# Side chains at a nanobody interface with a β-barrel protein

The starting design is a nanobody (VHH) set against a β-barrel domain outer membrane protein from Cyclobacteriaceae.

Target sequence: MRYILILFFGLVSFGQAFSQVQVGVYHSGLSSQVGVGTNIEKKFFGEIRFLATDRLELDFGAEAIGQYNFYQSEWYNLHGGLMIGYYGDGAVGLPFGATIKPISAFQRLGILMEATPYILSDQFFLRGNIGLRMRLGGD

Starting nanobody: EVQLVESGGGLVQTGGSLRLSCTASGSLSELYKMGWYRQVPGTQYELVAGITNSGVTNYEDSVKGRFTISRDNAKNTLYLQMNSLKPEDTGMYYCAGRPDIDNPASWGQGTQVTVSS

Structure prediction before any mutation:
């Protein structure tokens, strides 16, 4: 967790030279994730996430996610979309969730709460993600 | 929840062969990734061979060409065929399987493989 947060702050600093990029760090079950994506305030937005397990038998994955904001307000957005992942086998999922923007004067910072039903190896799973995301660059 | 039980270990001379088996309490198709790990005395665990549910395999460099991992879903069993065994292959061999990236792997109890000179 600590090293993920350090990486997150490093990415945030670098990303401020490039407008309208989003970065995030998330956690679910036994995996930690870092994500880079497009502006989360657009009607459609996308993200690439890299995942690693917290165990020493390291397992890595990558996900491509496309999402639609079907509700947007000052303090939260609700979104849903499609996830395609790869961890040695392919996975397909339907992420839906909320991005909470708890500071009205600083809406770049969001708390992600997301649920993703998905299929991996012909089995059904439900993933819950929580984490922080930040939109970088100008308004 | 899936329980794994290894068998097939033993004492064998250099150049010999062994076939390890790992039987699951549930369907092997519930595990998207399975593998054999070994712990050589005085070392950390290392992956020996892995196989995905789709059949993609990978091997540690020191065993390539000598060991073959396979799975038989009808028998609910994972195999490791070990040929041309060397004393360096001596260790405790574990079967492990993972249902997804967010759940812990299930581990067997291990089976001892001893290769004599």

Numbering is sequential along each chain, not an antibody scheme. Every structure and binding verdict here is computed rather than measured.

All three CDRs reach the target. In CDR1, Tyr32 and Lys33 converge on target Asp59, while in CDR2, Thr52 and Ser54 hydrogen-bond to target Asp89. CDR3 extends from target Glu57 across Tyr87, Tyr118 and Phe125 to the loop around Gly29. Each mutant carries substitutions in the nanobody and is compared with the baseline, the best design up to that point.

## Asp102Leu

The Asp102Leu change is predicted to hurt binding. In CDR3, the aspartate hydrogen-bonds to target Ser28 and Ser31 and forms a salt bridge with target Arg127. Leucine's side chain can do neither, a likely explanation, although the mutant yields no reliable pose to inspect.

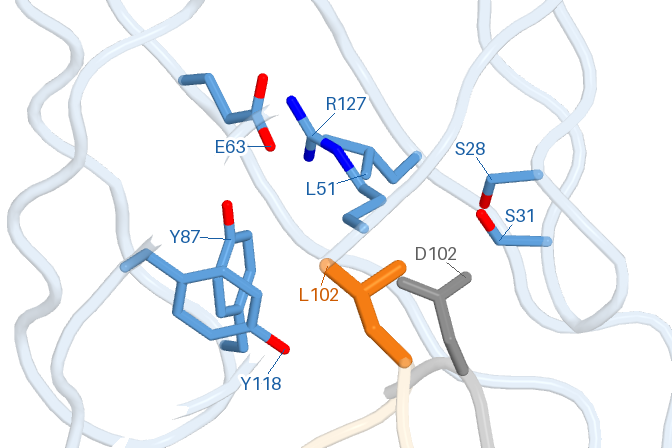
Asp102Leu near target Ser28, Ser31 and Arg127, with the old side chain gray, the new one orange and target residues blue. Only one of the repeated predictions is pictured each time, with dashes for its possible hydrogen bonds; only those that persist from model to model count as bonds in the text.

## Asp100Trp

The takeaway for Asp100Trp is that predicted binding deteriorates. This CDR3 aspartate hydrogen-bonds to target Tyr118 and rests against Phe125. Aromatic neighbors might seem to invite tryptophan, but its rings may be too bulky here; the modelled complex is too uncertain to tell.

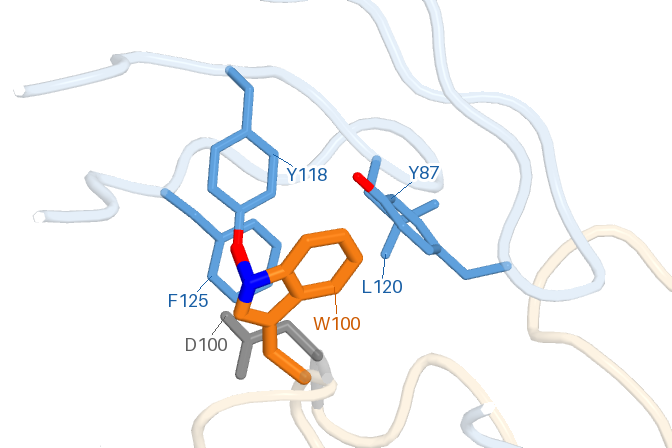
Asp100Trp beside target Tyr118, Leu120 and Phe125.

## Thr52Asn + Arg98Glu

For Thr52Asn + Arg98Glu, predicted affinity falls. Thr52 ordinarily hydrogen-bonds to target Asp89, and Arg98 in CDR3 pairs with target Glu57. Putting an acid opposite another acid could cause repulsion, but without a trustworthy pose or single mutants, neither substitution can be blamed.

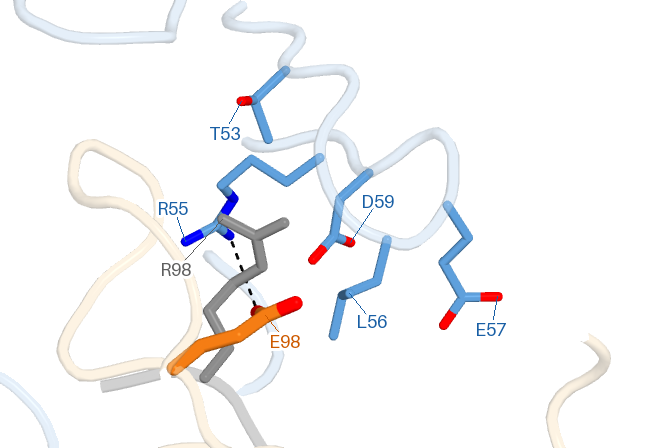
Arg98Glu with target Glu57 and Asp59.

## Asn53His + Pro104Met

Asn53His + Pro104Met is computed to be affinity-neutral. Histidine in CDR2 touches target Ser121 as asparagine does, and methionine in CDR3 takes over proline's nonpolar contact with target Leu30. The larger side chains find no new partners.

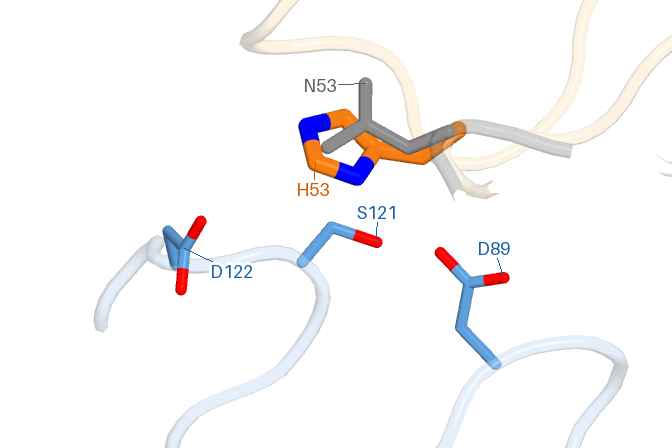
Asn53His near target Asp89, Ser121 and Asp122.

## Asn53His

Asn53His alone leaves the nanobody predicted to bind much as before. The contact with target Ser121 persists. Taken with the double mutant, this suggests that Pro104Met is also tolerated.

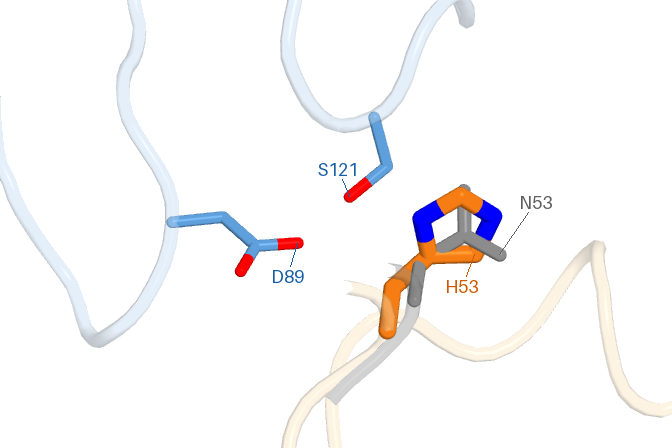
Asn53His with target Asp89 and Ser121.

## Thr52Ser

The Thr52Ser change is neutral for predicted binding. Serine gives up threonine's hydrogen bond to target Asp89 and bonds to the backbone of target Gly88, as binder Ser54 now does too. One polar arrangement apparently substitutes for another, and the starting design remains the baseline.

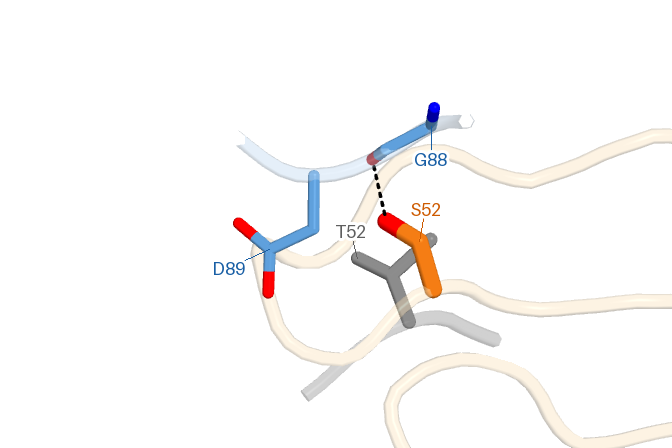
Thr52Ser beside target Gly88 and Asp89.

## Thr52Glu + Pro99Ala

With Thr52Glu + Pro99Ala, predicted binding improves. The longer glutamate leaves target Asp89 and hydrogen-bonds to Tyr86, whose hydroxyl suits a carboxylate. Binder Asn53 replaces Ser54 in bonding to target Asp89. In CDR3, alanine gives up most of proline's contact with target Phe125. Either substitution could be responsible, and both enter the baseline.

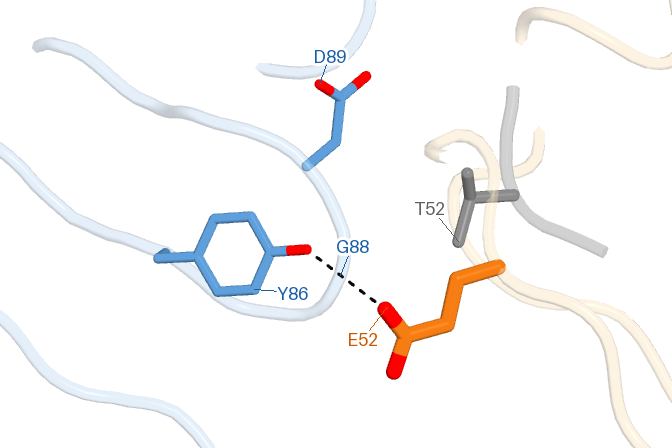
Thr52Glu with target Tyr86, Gly88 and Asp89.

## Ile101Val

For Ile101Val, predicted affinity stays level. Valine is a carbon smaller but still lies against target Tyr87, which seems to satisfy this CDR3 position. Neighboring Asp100 loses its hydrogen bond to target Tyr118 at no evident cost.

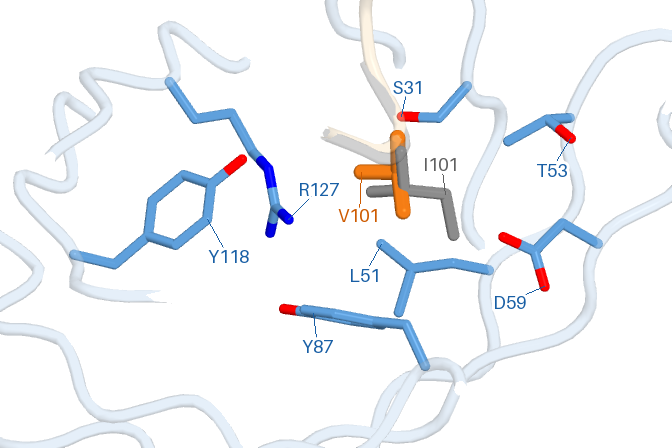
Ile101Val near target Leu51, Thr53 and Tyr87.

## Tyr32His + Asp100Phe

Tyr32His + Asp100Phe is predicted to be strongly affinity-reducing. Tyr32 normally hydrogen-bonds to target Asp59 and nestles against Tyr87, Gly88 and Leu120; histidine may be too short to do both. Phenylalanine, like tryptophan earlier, may crowd the site by target Tyr118 and Phe125. No dependable pose emerges, and the two effects cannot be separated.

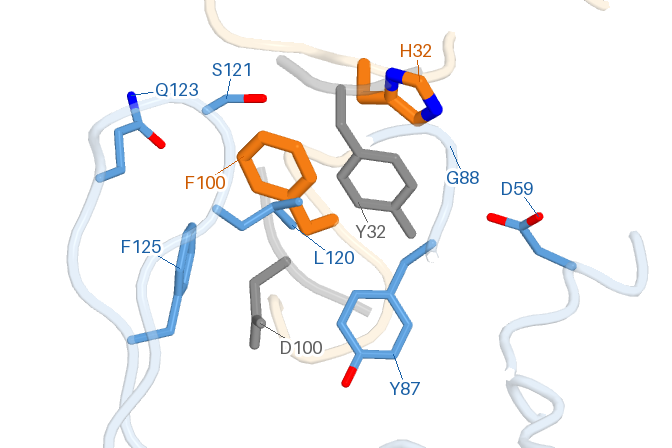
Tyr32His + Asp100Phe among target Asp59, Tyr87, Leu120 and Phe125.

## Ser29His

Ser29His makes the nanobody bind better in the prediction. This CDR1 serine only grazes target Ser121, whereas histidine settles against Ser121 and Asp122 and hydrogen-bonds to the latter. A longer side chain able to donate a hydrogen bond plausibly suits this acidic loop. Binder Ile101 also picks up target Phe60, and His29 joins the baseline.

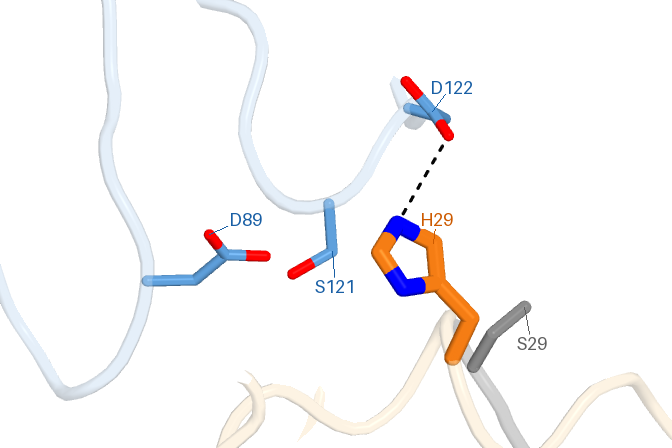
Ser29His with target Asp89, Ser121 and Asp122.

## Glu30Thr

The Glu30Thr change is expected to be neutral for binding. Threonine in CDR1 still touches target Gln123, though the backbone hydrogen bond to that residue disappears. The position seems not to need glutamate's length or charge.

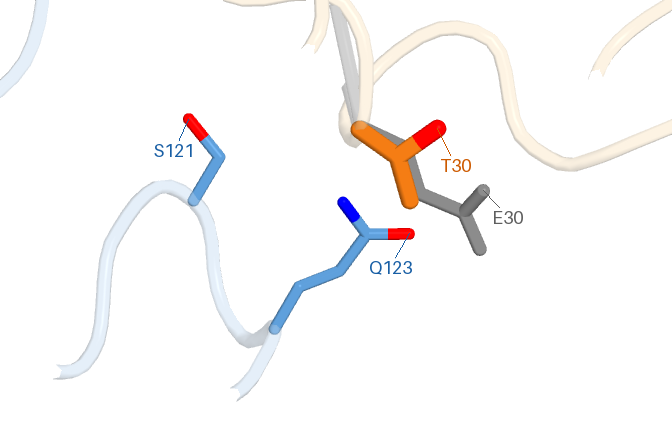
Glu30Thr beside target Ser121 and Gln123.

## Asp102Leu + Ala105Asn

With Asp102Leu + Ala105Asn, predicted binding deteriorates sharply. Leucine again removes the carboxylate serving target Ser28, Ser31 and Arg127. Ala105 in CDR3 sits against target Glu57 and bonds to it through the backbone, an arrangement asparagine might disturb. No convincing pose results, and because Asp102Leu alone was tried on a different baseline, asparagine's share is unclear.

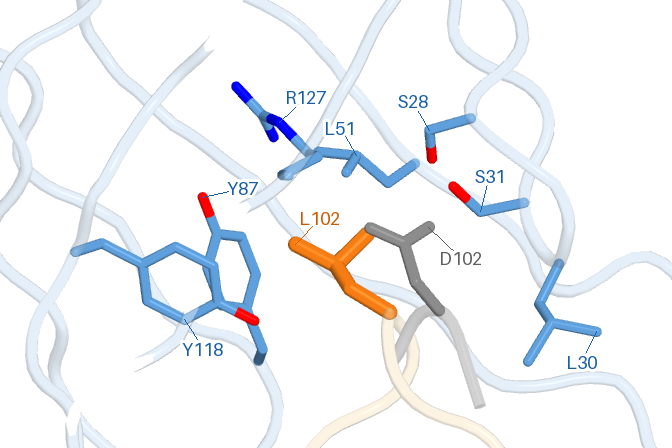
Asp102Leu near target Ser28, Leu30, Ser31 and Arg127.

## Asp100Gly

For Asp100Gly, predicted affinity holds steady. Glycine loses the hydrogen bond to target Tyr118 and scarcely reaches Phe125. Since removing the side chain is tolerated while tryptophan is not, limited room probably matters more here than the aspartate's bond.

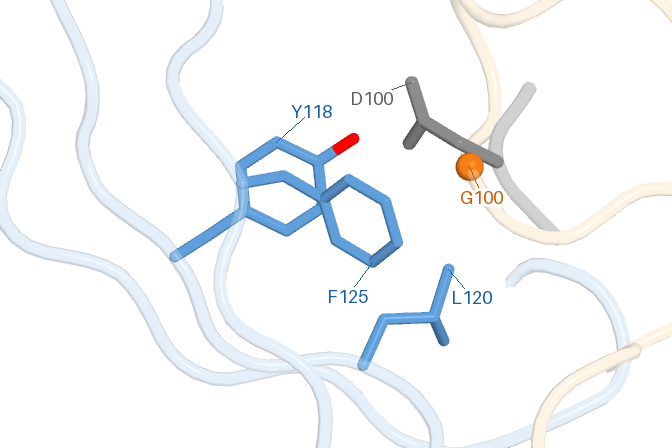
Asp100Gly with target Tyr118, Leu120 and Phe125.

## Tyr32Leu

Tyr32Leu is modelled as affinity-reducing. Leucine keeps target Leu120 and adds Ser121, but loses the hydrogen bond to Asp59 and the contacts with Tyr87 and Gly88. Binder His29 also lets go of target Asp122, and a new salt bridge from Asp100 to target Arg127 does not compensate. The site appears to want both tyrosine's ring and its hydroxyl.

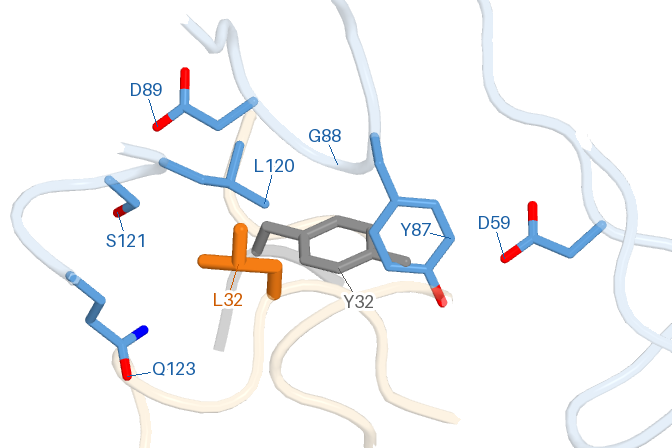
Tyr32Leu among target Asp59, Tyr87, Gly88 and Leu120.

## Asn53Arg

Asn53Arg makes the nanobody a weaker predicted binder. Arginine forms salt bridges with target Asp89 and Asp122, which looks attractive. However, binder residues 53 and 54 lose their backbone bonds to target Gly88, Ser54 loses target Tyr86, and His29 no longer lies snugly against target Asp122. The long side chain probably disrupts more than its charge repays.

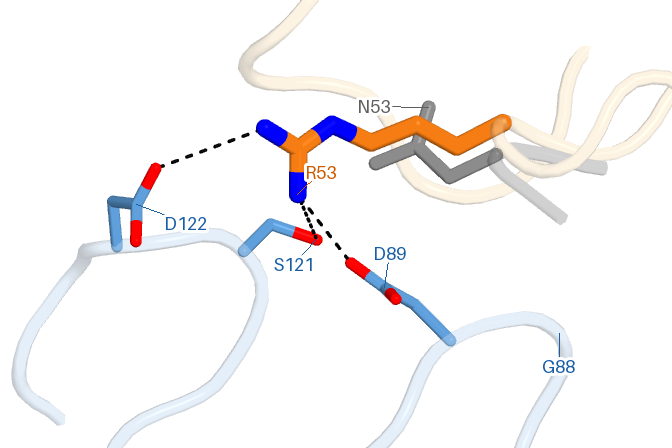
Asn53Arg near target Gly88, Asp89, Ser121 and Asp122.

## Asn103Lys

The Asn103Lys change is predicted to help binding. Both side chains merely brush target Leu30, so direct contacts do not explain the gain. Elsewhere, Asp102 adds a hydrogen bond to the backbone of target Gly29 and framework Trp107 meets target Leu56, while Arg98 loses its salt bridge to target Glu57. The effect may be an indirect adjustment of CDR3. Lys103 is carried forward.

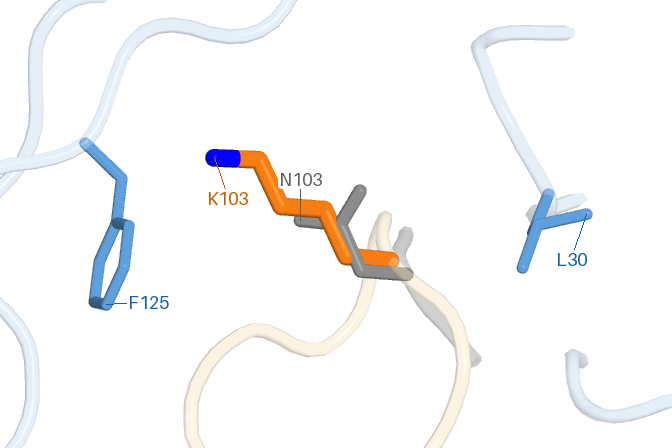
Asn103Lys with target Leu30 and Phe125.

## Asp102Leu

On this baseline, the takeaway for Asp102Leu is that predicted binding deteriorates. Leucine still touches target Ser28 and Arg127 and keeps a backbone bond to Leu30, but the hydrogen bonds to Ser28, Gly29 and Ser31 vanish. Filling the space is apparently insufficient where the target offers hydrogen-bond donors.

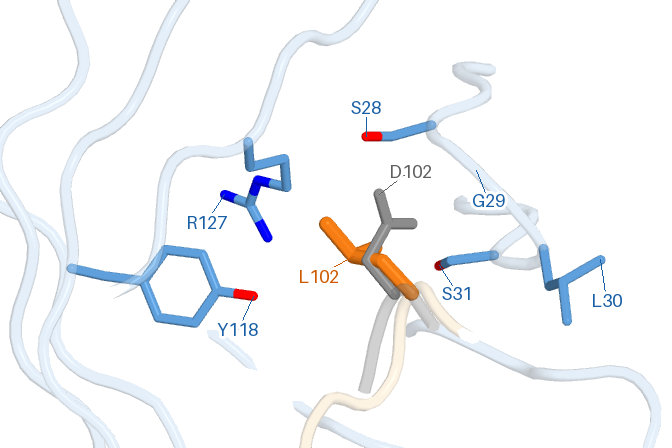
Asp102Leu beside target Ser28, Gly29, Leu30, Ser31 and Arg127.

## Ser29His + Thr52Glu + Pro99Ala + Asn103Lys

The best design carries these four substitutions. It is predicted to bind far better than the start, with moderate confidence in the modelled interface.

Final nanobody: EVQLVESGGGLVQTGGSLRLSCTASGSLHELYKMGWYRQVPGTQYELVAGIENSGVTNYEDSVKGRFTISRDNAKNTLYLQMNSLKPEDTGMYYCAGRADIDKPASWGQGTQVTVSS

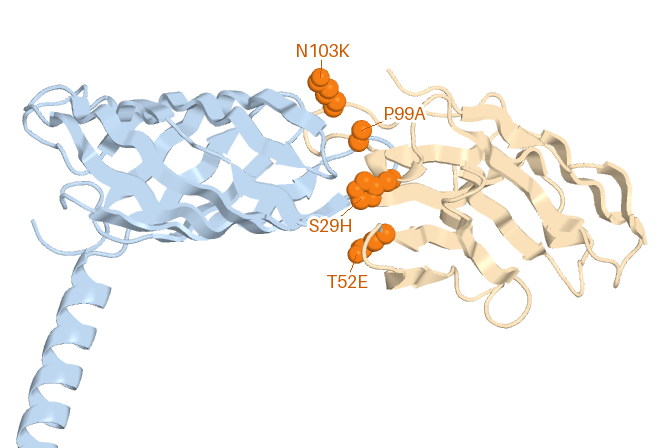
The final complex, with the target pale blue, the binder pale orange and side chains that differ from the start as orange spheres.

## What the target wants

The predictions favor a few well-placed polar side chains. Binder position 102 suits aspartate, accepting hydrogen bonds from the target's Ser28–Ser31 loop beside Arg127. Position 32 suits tyrosine, bonding to target Asp59 while its ring meets Tyr87 and Leu120. Histidine at 29 extends the interface to target Asp122. Glu52, reaching target Tyr86, is favored together with Ala99, and Lys103 is favored for less clear reasons.

Other binder positions are more forgiving: 30 accepts threonine, 53 histidine, 100 glycine, and 101 valine against target Tyr87. The predictions argue against leucine at 32 or 102, a large aromatic at 100, arginine at 53, and Asn52 combined with Glu98. Judge a new contact by what it does to its neighbors, because even added salt bridges can accompany weaker predicted binding.